Biochemist: The target is the Replication-relaxation protein from Bacillaceae.

Target sequence: MDRRAFKQQRQEDILLSLKKFDYLTRSQIQIIHDLKGDRNANRVLNDMAEYLGTFRHEGNIVYYLNKNGRERIQHDVIRKKTPNIQHFLVRNQLWMHLKRPHSWQNEAKIKVGDTSIVCDALFNQKGVTVFVEVDITQPMINNRKKIDRYKKIRELTDQPFHVVWITEIESRKPKLTELSAGLTGRIYTLNEII

Starting minibinder sequence: MEKPVVIWFIMPIADDEDVEAYKEQIRKYARKRKLSKEDEERILKRFEELAAERRKEGKIFLVMKATLSPEGKLLSVKEIEALERR

A model of the two together, with the target as the first chain:
Amino acid sequence: MDRRAFKQQRQEDILLSLKKFDYLTRSQIQIIHDLKGDRNANRVLNDMAEYLGTFRHEGNIVYYLNKNGRERIQHDVIRKKTPNIQHFLVRNQLWMHLKRPHSWQNEAKIKVGDTSIVCDALFNQKGVTVFVEVDITQPMINNRKKIDRYKKIRELTDQPFHVVWITEIESRKPKLTELSAGLTGRIYTLNEII
Amino acid sequence: MEKPVVIWFIMPIADDEDVEAYKEQIRKYARKRKLSKEDEERILKRFEELAAERRKEGKIFLVMKATLSPEGKLLSVKEIEALERR
């Protein structure tokens, strides 16, 4: 593969990551795409800036697809700066921490009988389905309602599954553990995976 | 008279390794429910057909529903449409 084809393929790979994950920091892109050191990562992203929107979030540059980027990879979903940025970045960080499972899908709606959920993500771990839930700022009553829905699904299926949480609020870990009694899975804090 | 038993399978699948892993889980469920070998093979065949079809379409998320009679006989295996965020 010549240098021009390699560069074009790498740019497309980065754009496809943004299609799947919505928002990524420079550091996340650097790790996901093996861009080596900071200077090279900045050069690679500057070379493709015509396809990328950017903004700052808590001191970091966050990237997303602009119109040109969406057109280049035929992506219809339009993203702009949003107050929920941390939710996406934390979800994506967990994906990286869990070794980037290929089956990972974001924001799936699942209906089981009369019960439905929208999970933040799900993936396959050696034939066991893992649901992923991200806790940033929502009221705990909302988390409890979602846990209760997973318990109802537990009663309706023989399929083993786990529910994995990641919370930015470390003090919530004991309550999430208590509420999740009867379900399997882990509760991560953001600090333990960064 | 008891109601039919419903078994749900919620399966994110990216590759052949995922397909084989879920086939093994289906076999475990068939043994747990004491299904005949014929009924187990019907579920597996339907799963393989659906997984292959959805992967050709670029869809890597499959929800499948198996319905059993109260006596444990397989009545149907159906795909349930699931919504993905794009």

All structures and binding effects here are computed, not measured.

Would the binder bind better or worse after Asp18Arg?

Structural biologist: Far worse, by prediction. Asp18, in the binder's first helix, rests against target Asn124 and hydrogen-bonds to it. With arginine, no reliable bound arrangement emerges. A long, positive side chain probably cannot reproduce the short carboxylate's bond. The starting design remains the parent sequence, on which substitutions are made.

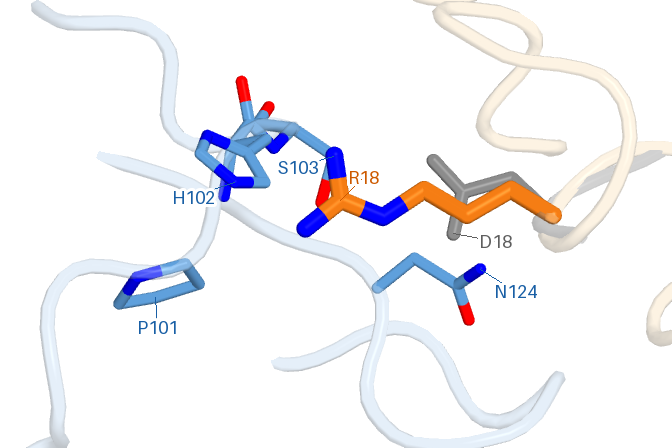
Asp18Arg is overlaid on the parent's pose near target Pro101, His102, Ser103 and Asn124, with the old side chain gray, the new one orange and target residues blue. Here and below, any dashes link polar atoms that lie close in one sampled model; some don't hold up in repeat predictions, and the text doesn't count them.

Biochemist: Hypothetically, would Lys32Met make this binder worse at binding the target or better?

Structural biologist: Neither, as modelled. Binder Lys32, in the same helix, only grazes target Asp158, while methionine settles against it. That closer contact brings no evident benefit, perhaps because a nonpolar side chain offers little to a carboxylate.

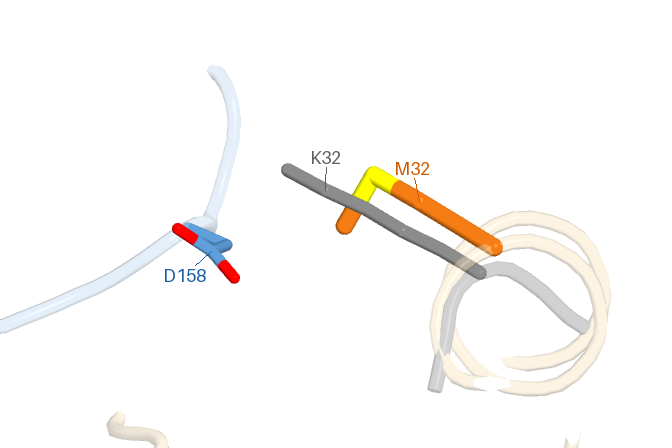
Lys32Met is shown beside target Asp158.

Biochemist: Tell me what Arg85Tyr does to the interaction with the target.

Structural biologist: Nothing notable; the interaction is expected to hold. In this binder loop, arginine brushes target Glu107, whereas tyrosine lies against target Ala108. One modest contact seems to replace another, and the parent sequence keeps arginine.

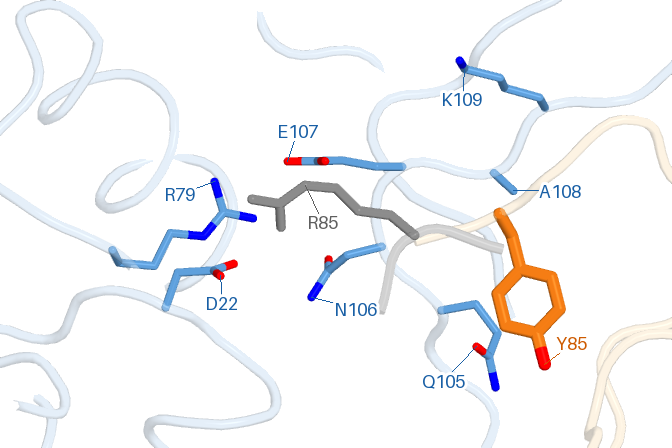
Arg85Tyr is shown among target residues including Glu107 and Ala108.

Biochemist: Would binding be better or worse after Ile60Thr?

Structural biologist: Neither, it is predicted to be similar. Ile60, in a binder loop, leans on target Gln105 and hydrogen-bonds to it through the backbone. Threonine keeps that bond and adds another, but both it and binder Phe61 lack the earlier packing with Gln105. The polar gain may simply offset the loss.

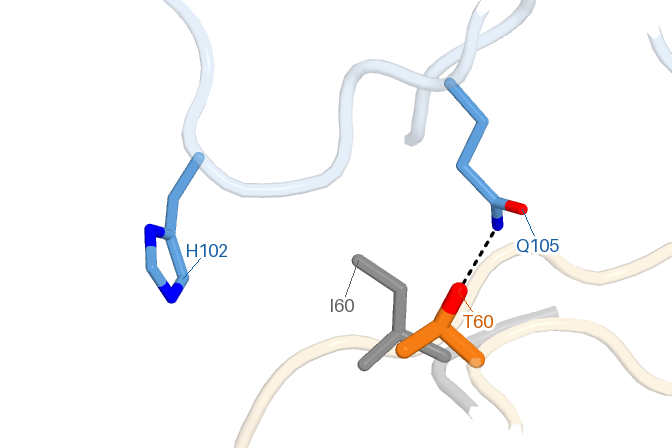
Ile60Thr is shown with target His102 and Gln105.

Biochemist: Would Gln25Asp make this a worse binder or a better one?

Structural biologist: Much worse, in the predictions. Gln25, on the binder's first helix, lies against target Gly127; aspartate meets target Pro160 instead. Glycine leaves the backbone exposed, and a longer, neutral side chain plausibly covers it better than a short, charged one that is costly to remove from water.

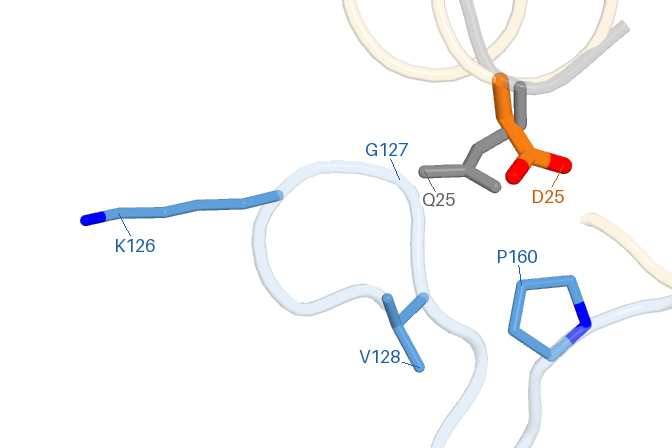
Gln25Asp is shown with target Lys126, Gly127, Val128 and Pro160.

Biochemist: What does Tyr22Ser do to the interaction?

Structural biologist: It is predicted to loosen it severely. From the first helix, binder Tyr22 covers target Asn124 and Gly127 and hydrogen-bonds to target Thr129. The serine candidate cannot be placed on the target with confidence. Serine retains a hydroxyl but presumably lacks the ring's reach and packing surface.

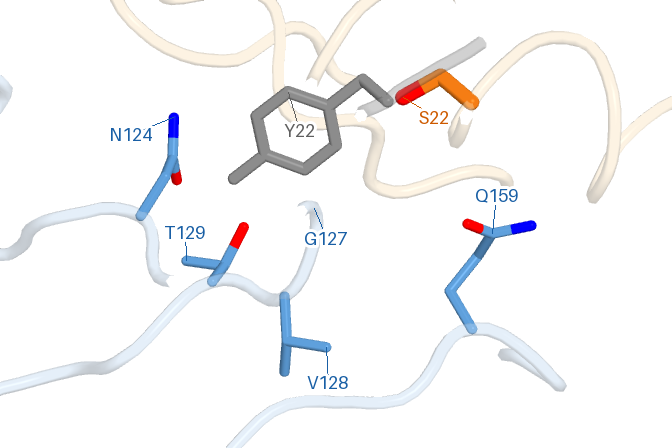
Tyr22Ser is shown with target residues including Asn124, Gly127 and Thr129.

Biochemist: Would the binder fare better or worse with Tyr22Lys?

Structural biologist: Far worse, as computed, and again without a trustworthy complex. Lysine has length, but its flexible, charged chain seems a poor replacement for a flat ring that covers target Asn124 and Gly127 while presenting a hydroxyl to Thr129.

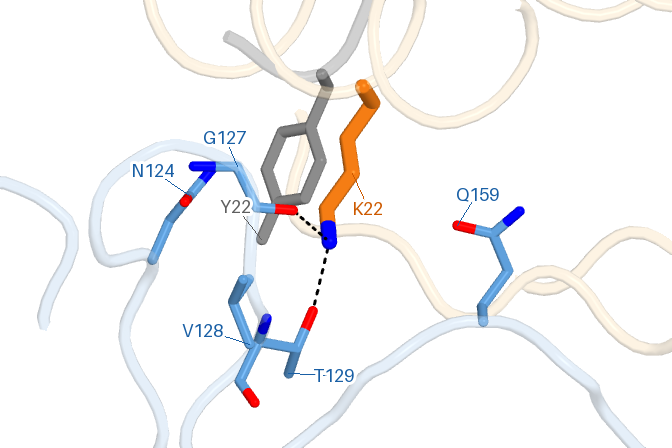
Tyr22Lys is shown with target residues including Asn124, Gly127 and Thr129.

Biochemist: Hypothetically, would Leu83Glu make binding worse or better?

Structural biologist: Better, according to the predictions. Either residue in this binder loop lies against target Lys109 and forms a backbone-to-backbone hydrogen bond with it, so the contacts alone don't explain the gain. A negative side chain may suit the lysine's surroundings better, though no salt bridge appears. Glu83 joins the parent sequence.

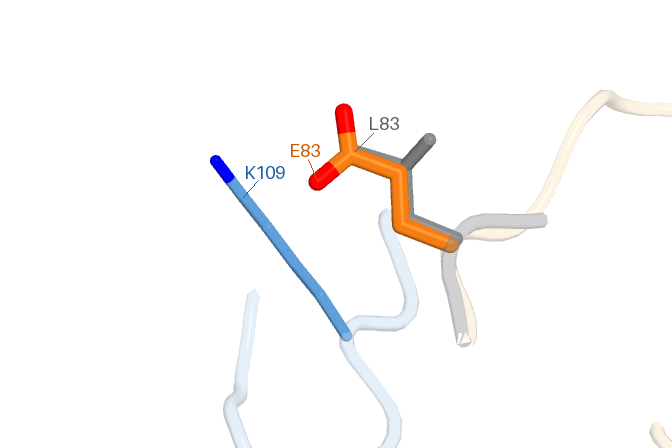
Leu83Glu is shown beside target Lys109.

Biochemist: Tell me what Trp8Gln does to the interaction.

Structural biologist: It loosens the modelled interaction. Trp8, on the binder's first strand, spans target Val112, Gly113 and Leu156. Glutamine keeps the Val112 contact and a backbone hydrogen bond to target Thr157, and adds a bond to the backbone of target Lys111. Elsewhere, binder Ile7 gains contact with target Asp158, while binder Pro12 loses its backbone bond to target Asn124. The additions apparently cannot make up for that bond and the broad indole surface.

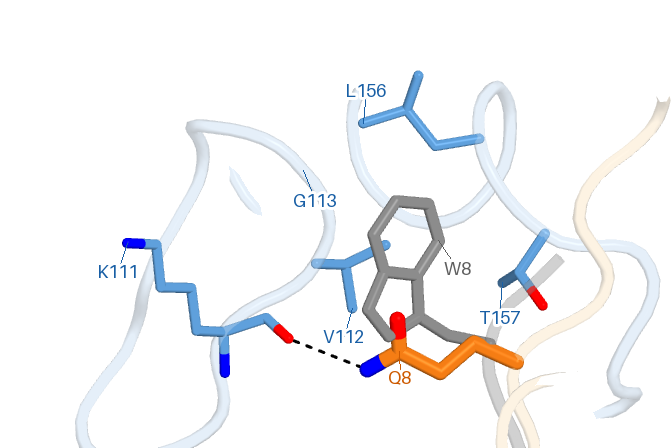
Trp8Gln is shown with target Lys111, Val112, Gly113, Leu156 and Thr157.

Biochemist: Would the binder bind better or worse after Arg33Asn?

Structural biologist: Neither, similar binding is expected. Arg33, in the binder's first helix, forms a salt bridge with target Asp158, which asparagine hardly reaches. The bridge seems to contribute little overall, as often happens when water competes for both charges.

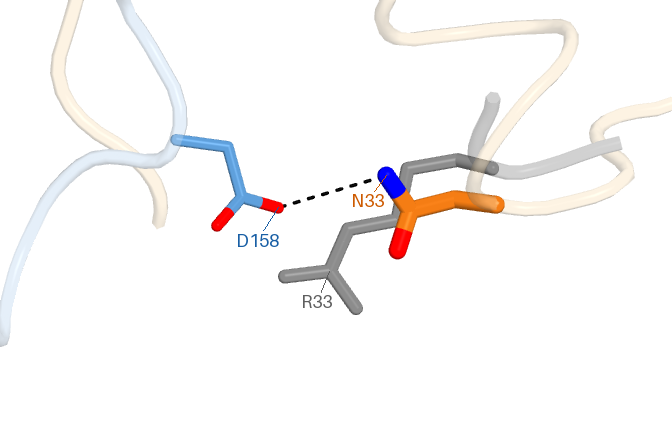
Arg33Asn is shown beside target Asp158.

Biochemist: Would Arg86Tyr make the binder worse or better?

Structural biologist: Neither better nor worse, by prediction. The binder's terminal arginine only skims target Val77 and Arg79, and tyrosine skims target His75 and Val77. Neither engages closely here, which may explain the indifference.

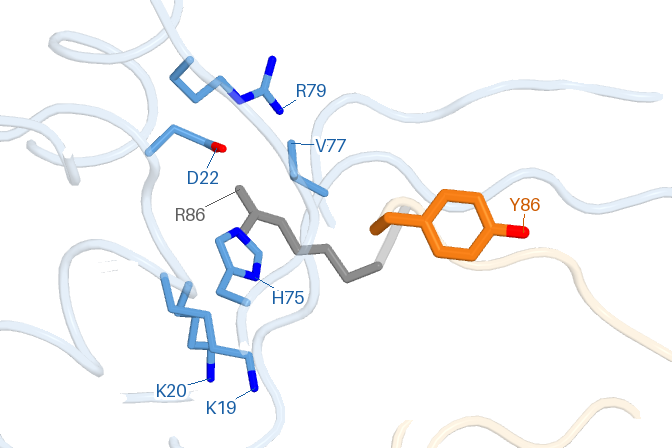
Arg86Tyr is shown among target residues including His75, Val77 and Arg79.

Biochemist: And what does Arg86Asp do to the interaction?

Structural biologist: Nothing notable; the computed interaction holds. Aspartate gives up arginine's glancing contacts without finding a lasting partner, and binder Trp8 loses contact with target Gly113. Tolerance of both a ring and a reversed charge suggests that little depends on this terminus.

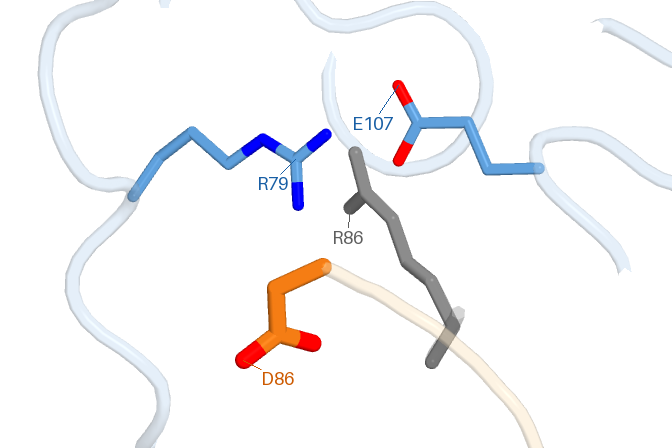
Arg86Asp is shown near target Arg79 and Glu107, with the parent binder overlaid on the new pose.

Biochemist: Would binding be better or worse after Tyr29Val?

Structural biologist: Better, as modelled. In the current parent sequence, Tyr29 on the first helix sits against target Asp158, and valine does likewise. The contacts leave the improvement unexplained, though a compact side chain might fit more easily beside that target loop. Val29 is carried forward with Glu83.

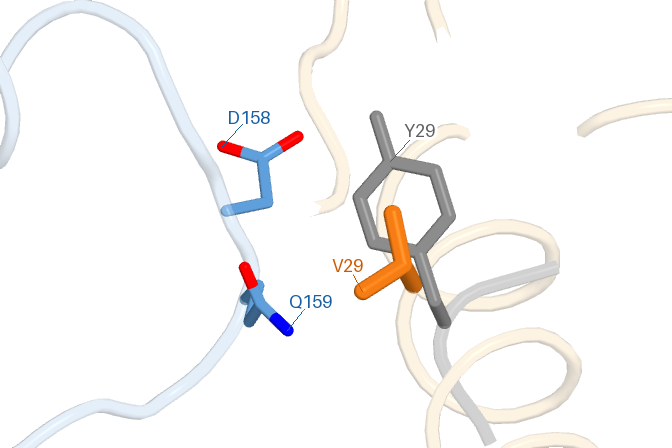
Tyr29Val is shown with target Asp158 and Gln159.

Biochemist: Hypothetically, would Val6Lys weaken binding or strengthen it?

Structural biologist: Neither, the predictions say. At this position on the binder's first strand, both residues scarcely reach target Leu156, so the site looks peripheral. Neighbouring binder Ile7 picks up contact with target Asp158, without evident benefit.

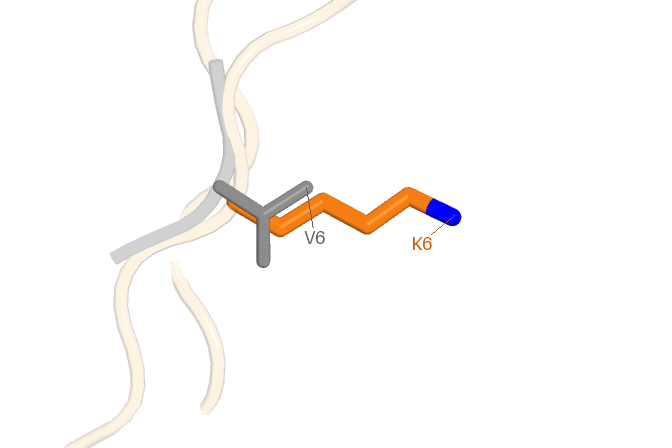
Val6Lys is shown with no target residue near enough to draw.

Biochemist: Tell me what Phe61Ile does to the interaction.

Structural biologist: It is predicted to tighten it. Phe61, on the binder's second strand, contacts target Gln105, Ala108, Ile110 and Leu122. Isoleucine keeps all but Ala108, and binder Val63 now meets target Ile110. Binder Arg85 also trades its backbone pairing with target Glu107 for hydrogen bonds to target Gln105 and the backbone of target Lys19. The smaller, branched side chain may let this region settle better on the target's nonpolar patch. Ile61 enters the parent sequence.

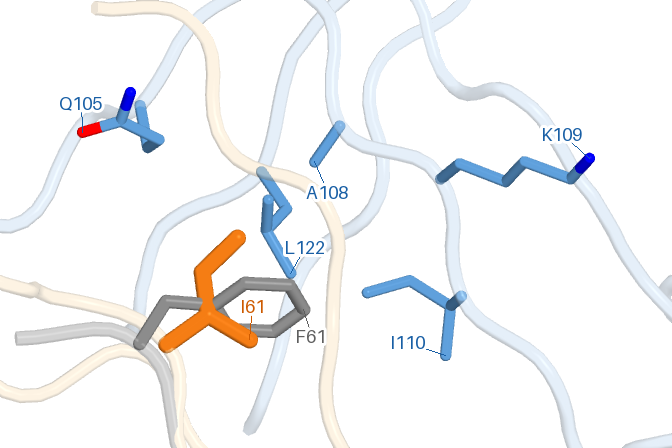
Phe61Ile is shown with target residues including Gln105, Ala108, Ile110 and Leu122.

Biochemist: Would the binder bind better or worse after Tyr22Glu?

Structural biologist: Far worse, by prediction, with no dependable placement on the target. Glutamate could in principle accept a hydrogen bond from target Thr129, but has no ring to cover target Asn124 and Gly127. Since small, positive and negative replacements all fare badly, losing tyrosine's shape is the likeliest common cause.

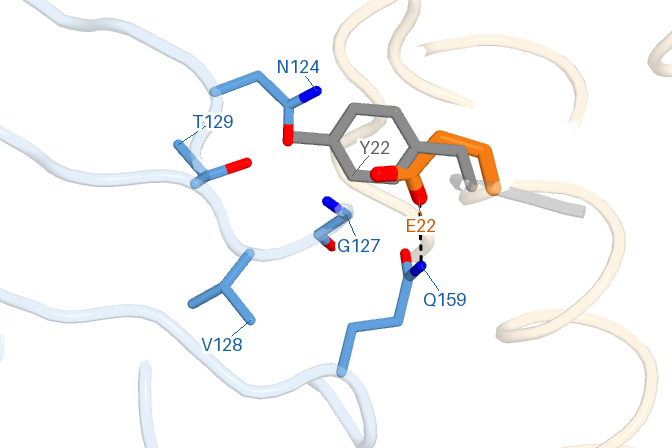
Tyr22Glu is shown with target residues including Asn124, Gly127 and Thr129.

Biochemist: Would Ala21Glu make this binder worse or better?

Structural biologist: Neither, as computed. Ala21, in the binder's first helix, touches target Lys126. Glutamate preserves that contact, and both it and binder Tyr22 gain hydrogen bonds to target Asn124. However, binder Pro12 loses its backbone bond to Asn124, and binder Ile61 and Val63 lose their packing against target Ile110. The changes appear to cancel, and alanine stays.

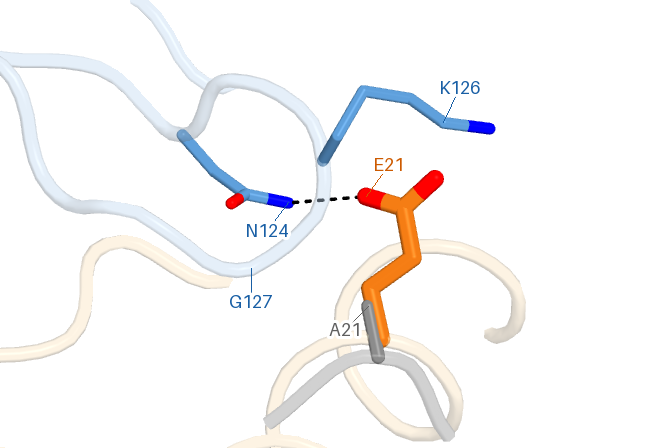
Ala21Glu is shown with target Asn124, Lys126 and Gly127.

Biochemist: What does Val63Trp do to the interaction?

Structural biologist: It is expected to loosen it. Val63, on the binder's second strand, rests on target Ile110, while tryptophan spreads across target Lys109, Ile110 and Lys111. Meanwhile binder Ile10 parts from target Val112, binder Ile61 parts from target Ile110, and binder Arg85 loses its backbone bond to target Gln105. The bulky ring probably gains its contacts by displacing others, so valine stays.

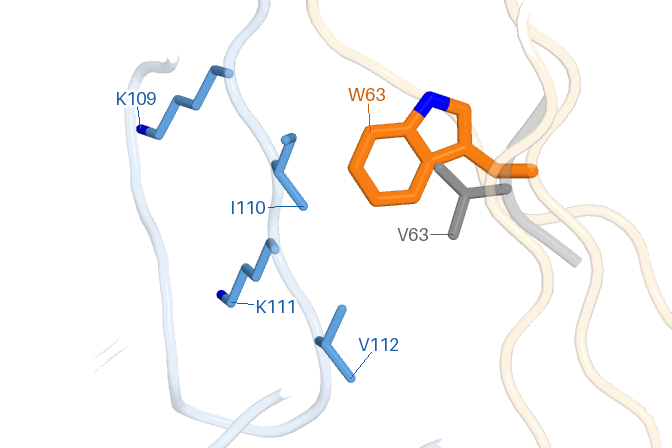
Val63Trp is shown with target Lys109, Ile110, Lys111 and Val112.

Biochemist: Which candidate comes out best overall?

Structural biologist: The one combining Leu83Glu, Tyr29Val and Phe61Ile, which is predicted to bind far better than the starting design and gives a confidently modelled interface.

Its sequence is: MEKPVVIWFIMPIADDEDVEAYKEQIRKVARKRKLSKEDEERILKRFEELAAERRKEGKIILVMKATLSPEGKLLSVKEIEAEERR

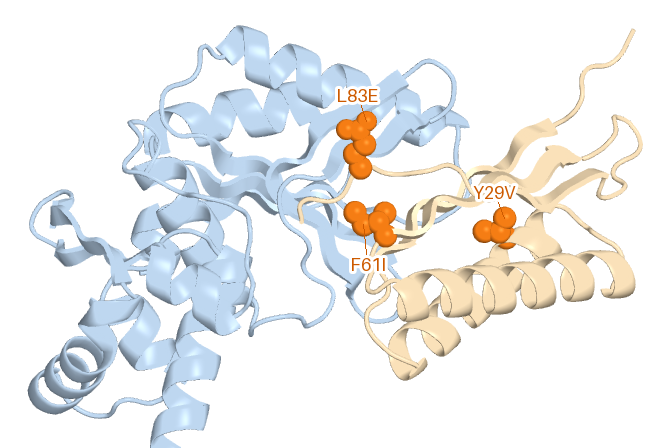
The whole final complex shows the target in pale blue and the binder in pale orange, with the substituted side chains Val29, Ile61 and Glu83 as orange spheres.

Biochemist: So what does this target want from a binder?

Structural biologist: The predictions favor a helix presenting Asp18, Tyr22 and Gln25 to the target stretch from Asn124 to Thr129: a short hydrogen-bond acceptor, an aromatic ring bearing a hydroxyl, and a neutral amide with enough reach. These are the most sensitive positions tested.

On the binder's strands, they favor fitted nonpolar side chains: broad Trp8 over target Val112 and Leu156, Ile61 against target Ile110 and Leu122, and small Val63 alongside. Binder Ile10 and Pro12 also make extensive contacts, though no candidate varies them. Compact Val29 is preferred beside target Asp158, and acidic Glu83 beside target Lys109. Binder positions 6, 21, 32, 33, 60, 85 and 86 tolerate the substitutions tried, without improvement.

The predictions argue against arginine at binder position 18, aspartate at 25, removing the ring at 8 or 22, and tryptophan's bulk at 63. An added contact appears to offer little when it costs packing that is already in place.